# Nanobody substitutions against an Aspergillus peptidylprolyl isomerase

The target is a peptidylprolyl isomerase from Aspergillus.

Target sequence: MGLERKVLSSGNGVDFPTSQDKVTVRYTLGLYDSSKADNNFMGDVIMASYGPPQTIPLEPGSNIRGFLEGVPQMSLGEHAILTFTPDMGLGEQGVYRRDGPLVTMNIPAHTNYVLDIELLAINDKKA

Starting nanobody, numbered sequentially rather than by an antibody scheme: QVQLQESGGGLVQAGGSLRLSCAASGNTRGILFMGWYRQAPGKEREFVAAIFILGGTKYADSVKGRFTISRDNAKNTVYLQMNSLKPEDTAVYYCASNDGDYWGQGTQVTVSS

All structures and binding effects described here are computed predictions, not laboratory measurements.

## I53V

The first mutant shortens the binder's I53, a CDR2 residue that rests against target M47 and N63 and hydrogen-bonds to N63 through its backbone. Predicted binding is essentially unchanged, so the starting design remains the template. Valine keeps both interactions with N63 but no longer reaches M47. Elsewhere, binder F52 leaves target Y50, while framework F47 and K58 meet target P101 and L102, so gains and losses may cancel.

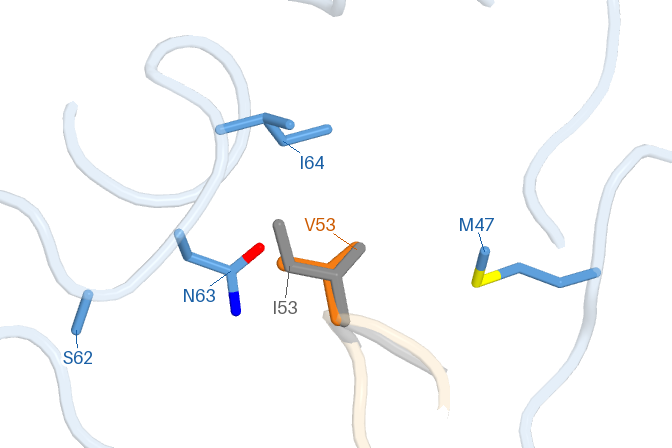
I53V beside target M47, S62, N63 and I64, with the old side chain in gray, the new one in orange and target residues in blue. In every panel, a dashed line is a polar contact in that particular model; only those that persist from model to model count as bonds in the text.

## L54Y

Binder L54, also in CDR2, sits among target Y27, M47, I56 and F67, with a backbone hydrogen bond to Y27. With tyrosine here, predicted binding is weaker. The mutant cannot be placed reliably on the target, but a long, rigid ring ending in a hydroxyl is probably a poor match for this hydrophobic pocket.

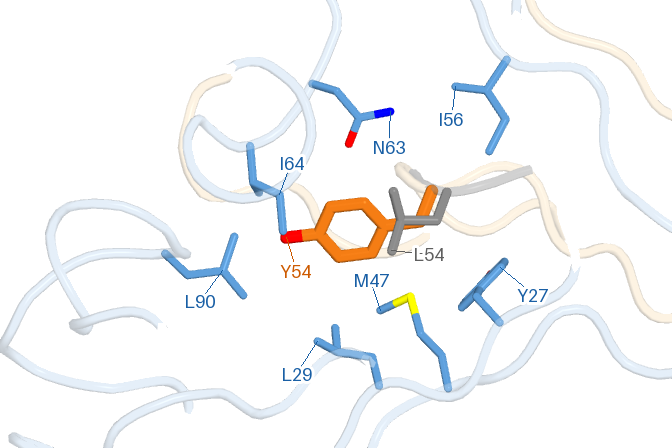
L54Y laid onto the template's pose, among target Y27, L29, M47, I56 and N63.

## G55L

Next along CDR2, G55 only grazes target Y27 and Q54. Substituting leucine gives weaker predicted binding and leaves the binding mode uncertain. Glycine may matter because it takes up little room, or because it lets the loop turn in a way other residues resist.

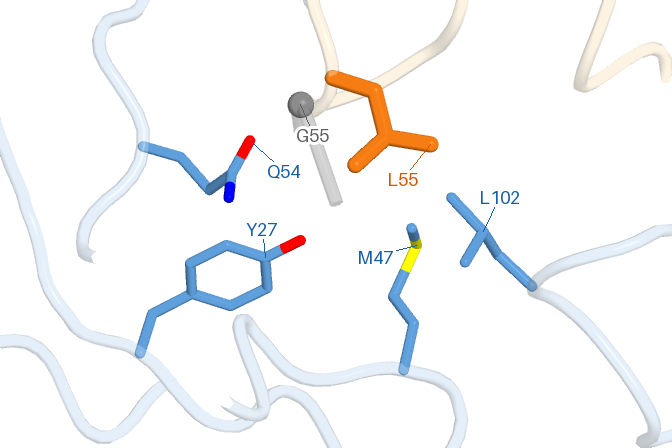
G55L with target Y27, M47, Q54 and L102.

## G56Q

Binder G56 lies at the fringe of target Y27, A48, S49 and Q54, making little contact. Predicted binding is stronger with glutamine, and this mutant becomes the template.

The new side chain lies against target Y50, which binder F52 gives up. In CDR1, R29 gains a hydrogen bond to the backbone of target D87, and L32 trades target M105 for I46. Binder L54 adds target L29 to its pocket. Glutamine plausibly uses open space beside a polar loop, although the benefit may also come from these wider adjustments.

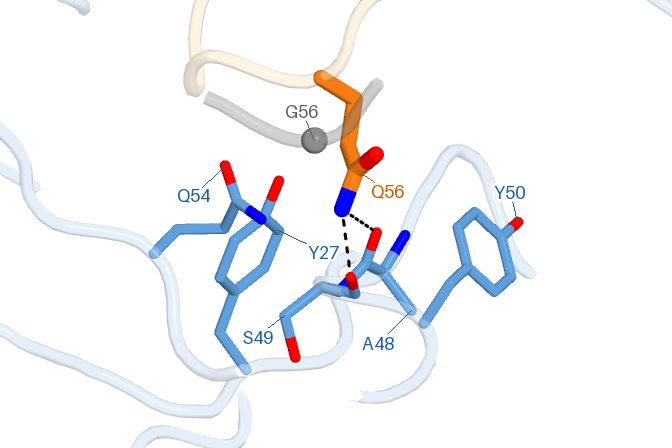
G56Q with target Y27, A48, S49, Y50 and Q54.

## G55P

In the new template, binder G55 just brushes target Q54. Proline makes predicted binding much weaker, with no dependable placement. Like leucine, it adds bulk and restricts the backbone, and its ring is especially constraining. Both results suggest that this turn needs glycine's small size or flexibility.

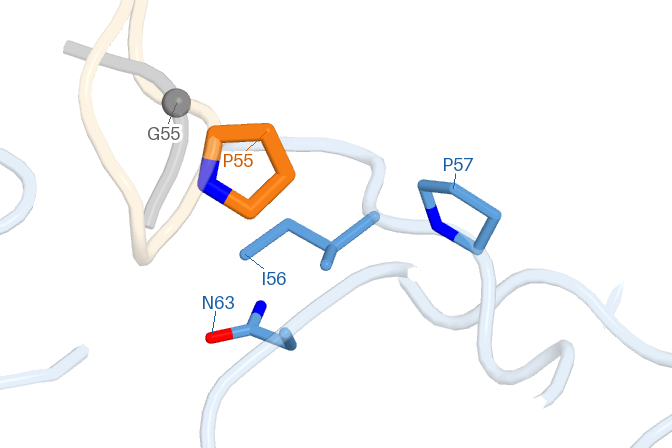
G55P with target I56, P57 and N63.

## R29S

This substitution puts a short polar side chain in place of binder R29, which hydrogen-bonds to the backbone of target D87. Predicted binding is weaker, and the complex is too uncertain to read contacts from. Serine lacks arginine's reach and positive charge, either of which could help near an acidic residue.

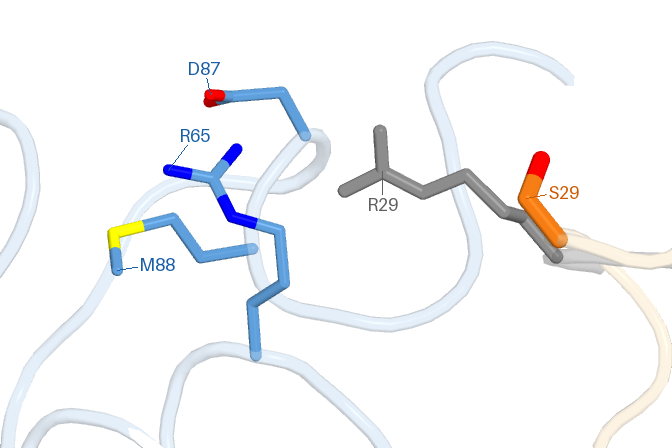
R29S laid onto the template's pose, near target R65, D87 and M88.

## R29G

Glycine removes the same binder side chain altogether, along with its means of bonding to target D87. The result is weaker predicted binding, again without a trustworthy arrangement of the two proteins. Arginine seems to offer something that neither small residue supplies, and the template keeps it.

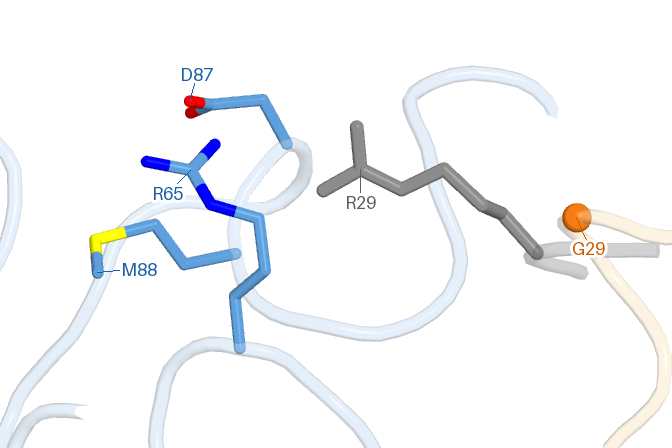
R29G near target R65, D87 and M88.

## F33V

Binder F33, in CDR1, presses its ring against L102 and V103 in a target loop. With valine, predicted binding is much stronger. This mutant, which retains G56Q, takes over as the template.

V33 touches only L102, and the surrounding interface rearranges. Binder A50 also reaches L102, and L32 moves from target I46 to V95. The backbone hydrogen bond to target N63 passes from binder I53 to L54, while Q56 leaves target Y50. A likely reading is that the ring holds the target loop away, and a smaller side chain lets it settle against the nanobody.

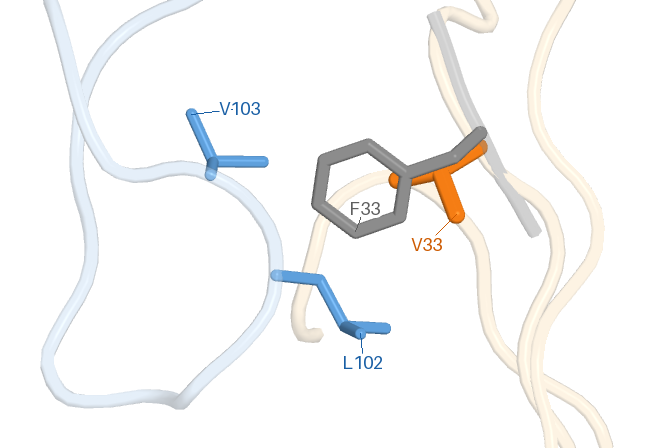
F33V with target L102 and V103.

## L54D

Binder L54 now contacts target Y27, L29, M47, I56, N63 and F67, and its backbone bonds to Y27 and N63. Changing it to aspartate leaves predicted binding far weaker and the pose unresolved. Aspartate branches much as leucine does, but burying its charge among mostly hydrophobic side chains would be costly.

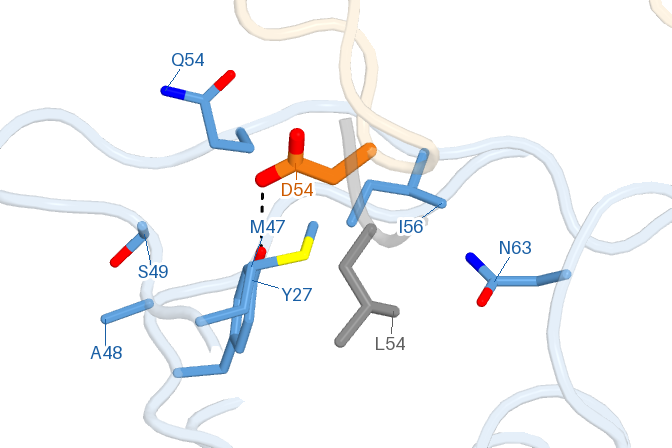
L54D with target residues including Y27, M47, I56 and N63.

## V33I

Isoleucine adds a single carbon to binder V33, whose contact is target L102. Predicted binding becomes much weaker. I33 meets target V103 and M105 instead, and binder F52 also loses L102. Binder L32 shifts from target V95 to M47 and M105, while I53 leaves target I64 and regains its bond to N63.

Both phenylalanine and isoleucine reach V103, and both fare much worse than valine. This suggests a tight size limit for seating the target loop.

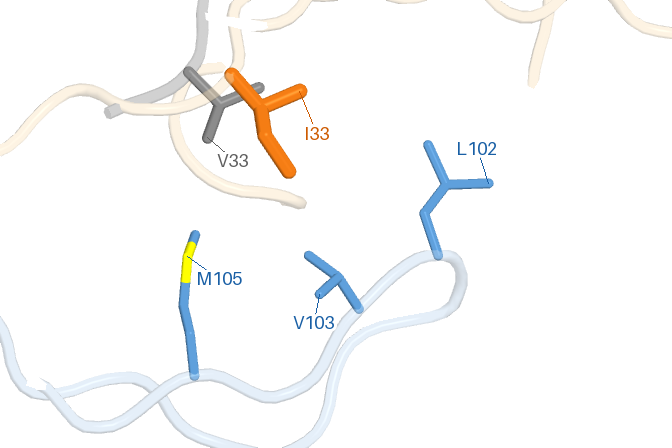
V33I with target L102, V103 and M105.

## F52W

In CDR2, binder F52 lies between target M47 and L102. Tryptophan makes no appreciable difference to predicted binding, and the template keeps phenylalanine. The larger ring touches the same residues, so the site apparently has room for it but offers nothing more in return.

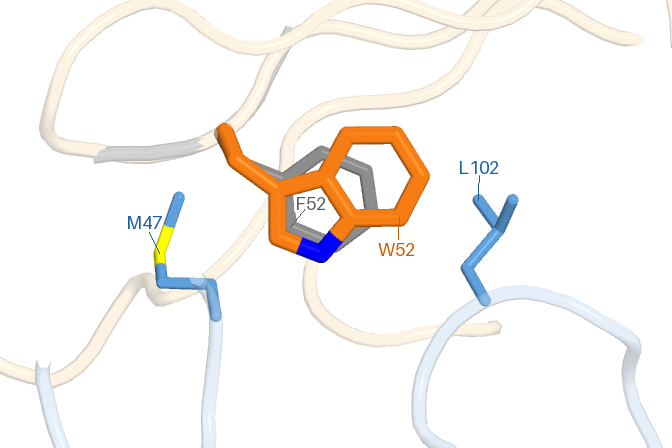
F52W with target M47 and L102.

## I31V

This mutant trims binder I31, a CDR1 residue that hardly reaches target L90. Predicted binding stays about level, and the substitution is not carried forward. Valine is just as marginal a contact, consistent with a side chain that contributes little to the interface.

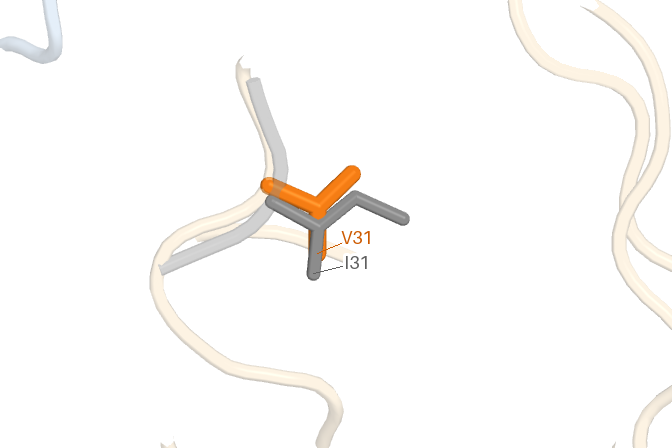
I31V, with no target residue close enough to be drawn.

## D99W

Binder D99, in CDR3, nestles against target G100, P101, L102 and V103 and hydrogen-bonds to the backbone of L102 and V103. Predicted binding is far weaker with tryptophan, and no reliable complex emerges. A compact carboxylate is well suited to accepting bonds from backbone NH groups. An indole cannot take that role and probably crowds the loop.

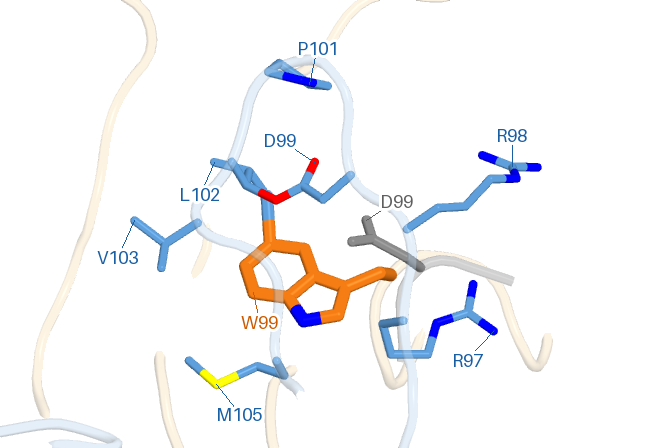
D99W beside target R97, R98, P101, L102 and V103.

## N98Y

The neighboring CDR3 residue, N98, rests against target V95. Tyrosine here gives much weaker predicted binding, even though it keeps V95 and adds target R97. Binder L32 moves from V95 to target M105, I53 swaps target I64 for N63, and the backbone bond to N63 reverts from L54 to I53.

Several of these shifts also occur with V33I. The added bulk may likewise undo the arrangement that F33V allows.

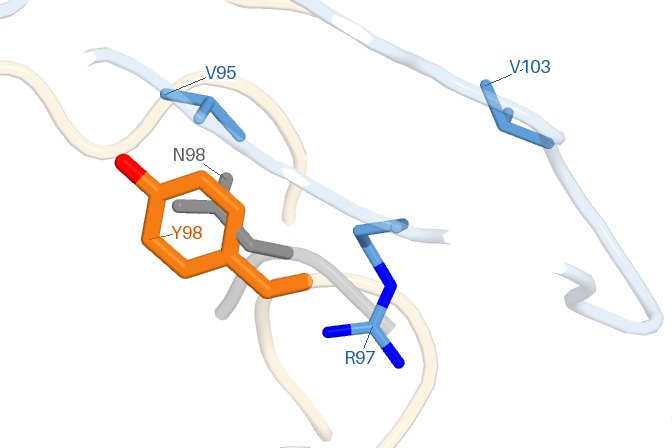
N98Y with target V95, R97 and V103.

## D99N

Asparagine preserves the shape of binder D99 but removes the charge from its contact with the target's G100 to V103 stretch. Predicted binding is weaker. N99 still bonds to the backbone of L102 and V103, and adds a bond to that of target R98. However, its packing slides away from P101 and L102 toward the target's R98 and D99.

Other contacts shuffle too, with binder L32 trading target V95 for I46 and I53 losing target M47. A charged acceptor probably holds the loop in position better than a neutral amide does.

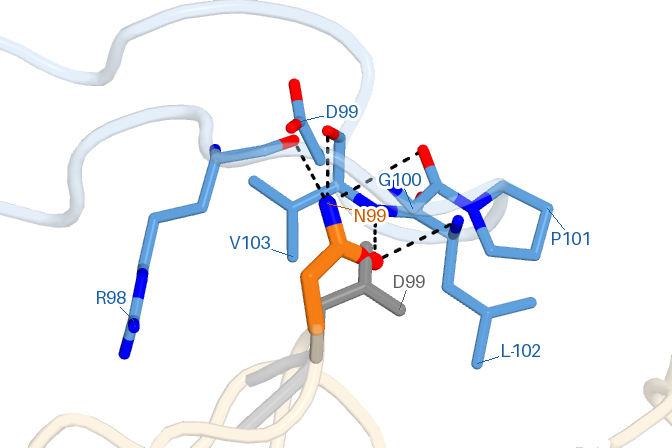
D99N beside the target loop from R98 to V103.

## R29W

In the current template, binder R29 only skims target D87, G89, L90 and G91, without its earlier hydrogen bond. Substituting tryptophan makes predicted binding weaker. The ring scarcely meets L90, binder L32 loses target V95, and L54 loses its bond to Y27 and its packing against N63.

The slight local contacts do not explain this result. Serine, glycine and tryptophan all remove a positive charge, so a longer-range electrostatic role is possible, as is an effect on the shape of CDR1.

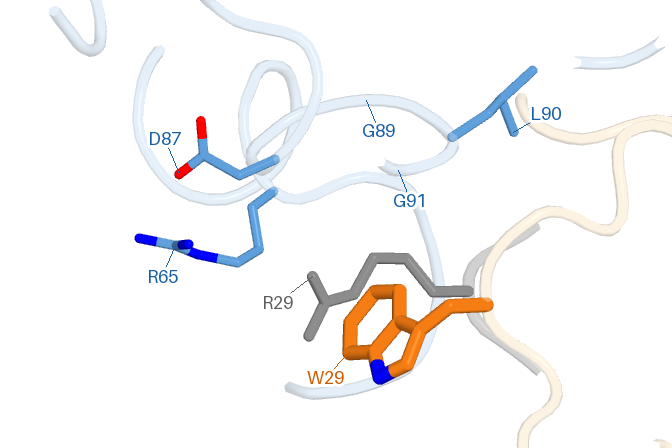
R29W near target R65, D87, G89, L90 and G91.

## L54V

Valine shortens binder L54 within the pocket formed by target Y27, L29, M47, I56, N63 and F67. Predicted binding is much weaker, and the mutant's position on the target is uncertain. Valine is hydrophobic, but it branches next to the backbone and probably cannot fill the pocket. Together with tyrosine and aspartate, it points to a need for both leucine's shape and its nonpolar character.

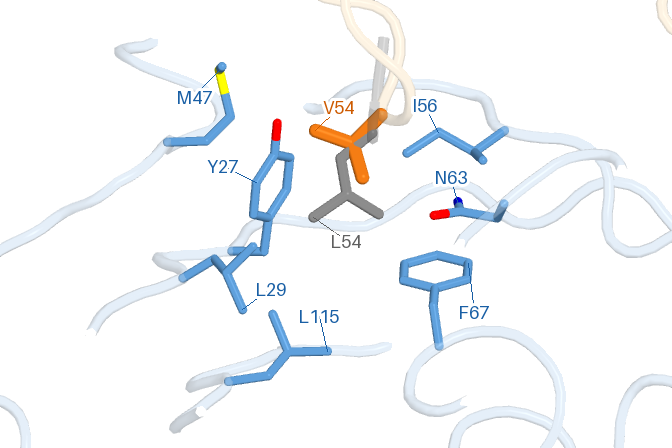
L54V with target residues including Y27, L29, M47, I56 and F67.

## The resulting design

The best design carries G56Q and F33V. Its predicted binding is much stronger than that of the starting nanobody, and its interface is modelled with confidence.

Final sequence: QVQLQESGGGLVQAGGSLRLSCAASGNTRGILVMGWYRQAPGKEREFVAAIFILGQTKYADSVKGRFTISRDNAKNTVYLQMNSLKPEDTAVYYCASNDGDYWGQGTQVTVSS

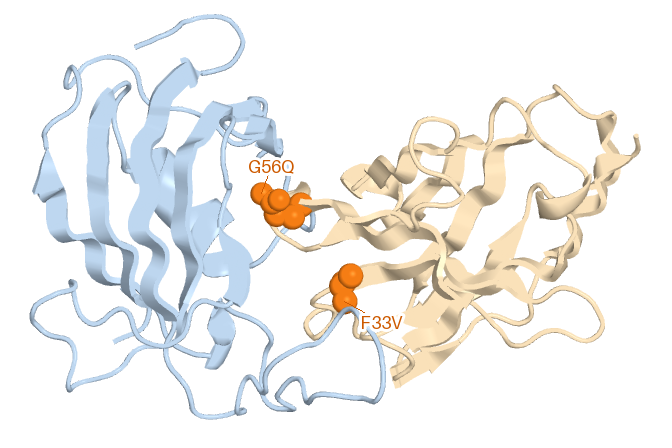
The final complex, with the target in pale blue, the binder in pale orange and the side chains that differ from the start as orange spheres.

## What the predictions favor on this target

The predictions favor a binder that holds two sites. One is the hydrophobic pocket around target Y27, L29, M47, I56 and F67. It suits leucine at binder position 54, with backbone bonds to Y27 and N63, followed by glycine at 55. Glutamine is preferred to glycine at 56, and in the final model it bonds to the backbone of target A48 and S49.

The other site is the target loop from V95 to V103. Binder V33, F47, A50 and F52 surround L102, while D99 binds the loop's backbone and D101 forms a salt bridge with target R98. Here the predictions favor a small hydrophobic residue at 33, a compact one at 98 and a negatively charged hydrogen-bond acceptor at 99.

Arginine is the best residue tried at binder position 29, although the reason is unclear. Conservative substitutions at 31, 52 and 53 are tolerated without a predicted gain. The changes to avoid are extra bulk at 33, 55, 98 or 99, proline at 55, loss of charge at 29 or 99, and a shorter, charged or aromatic side chain at 54.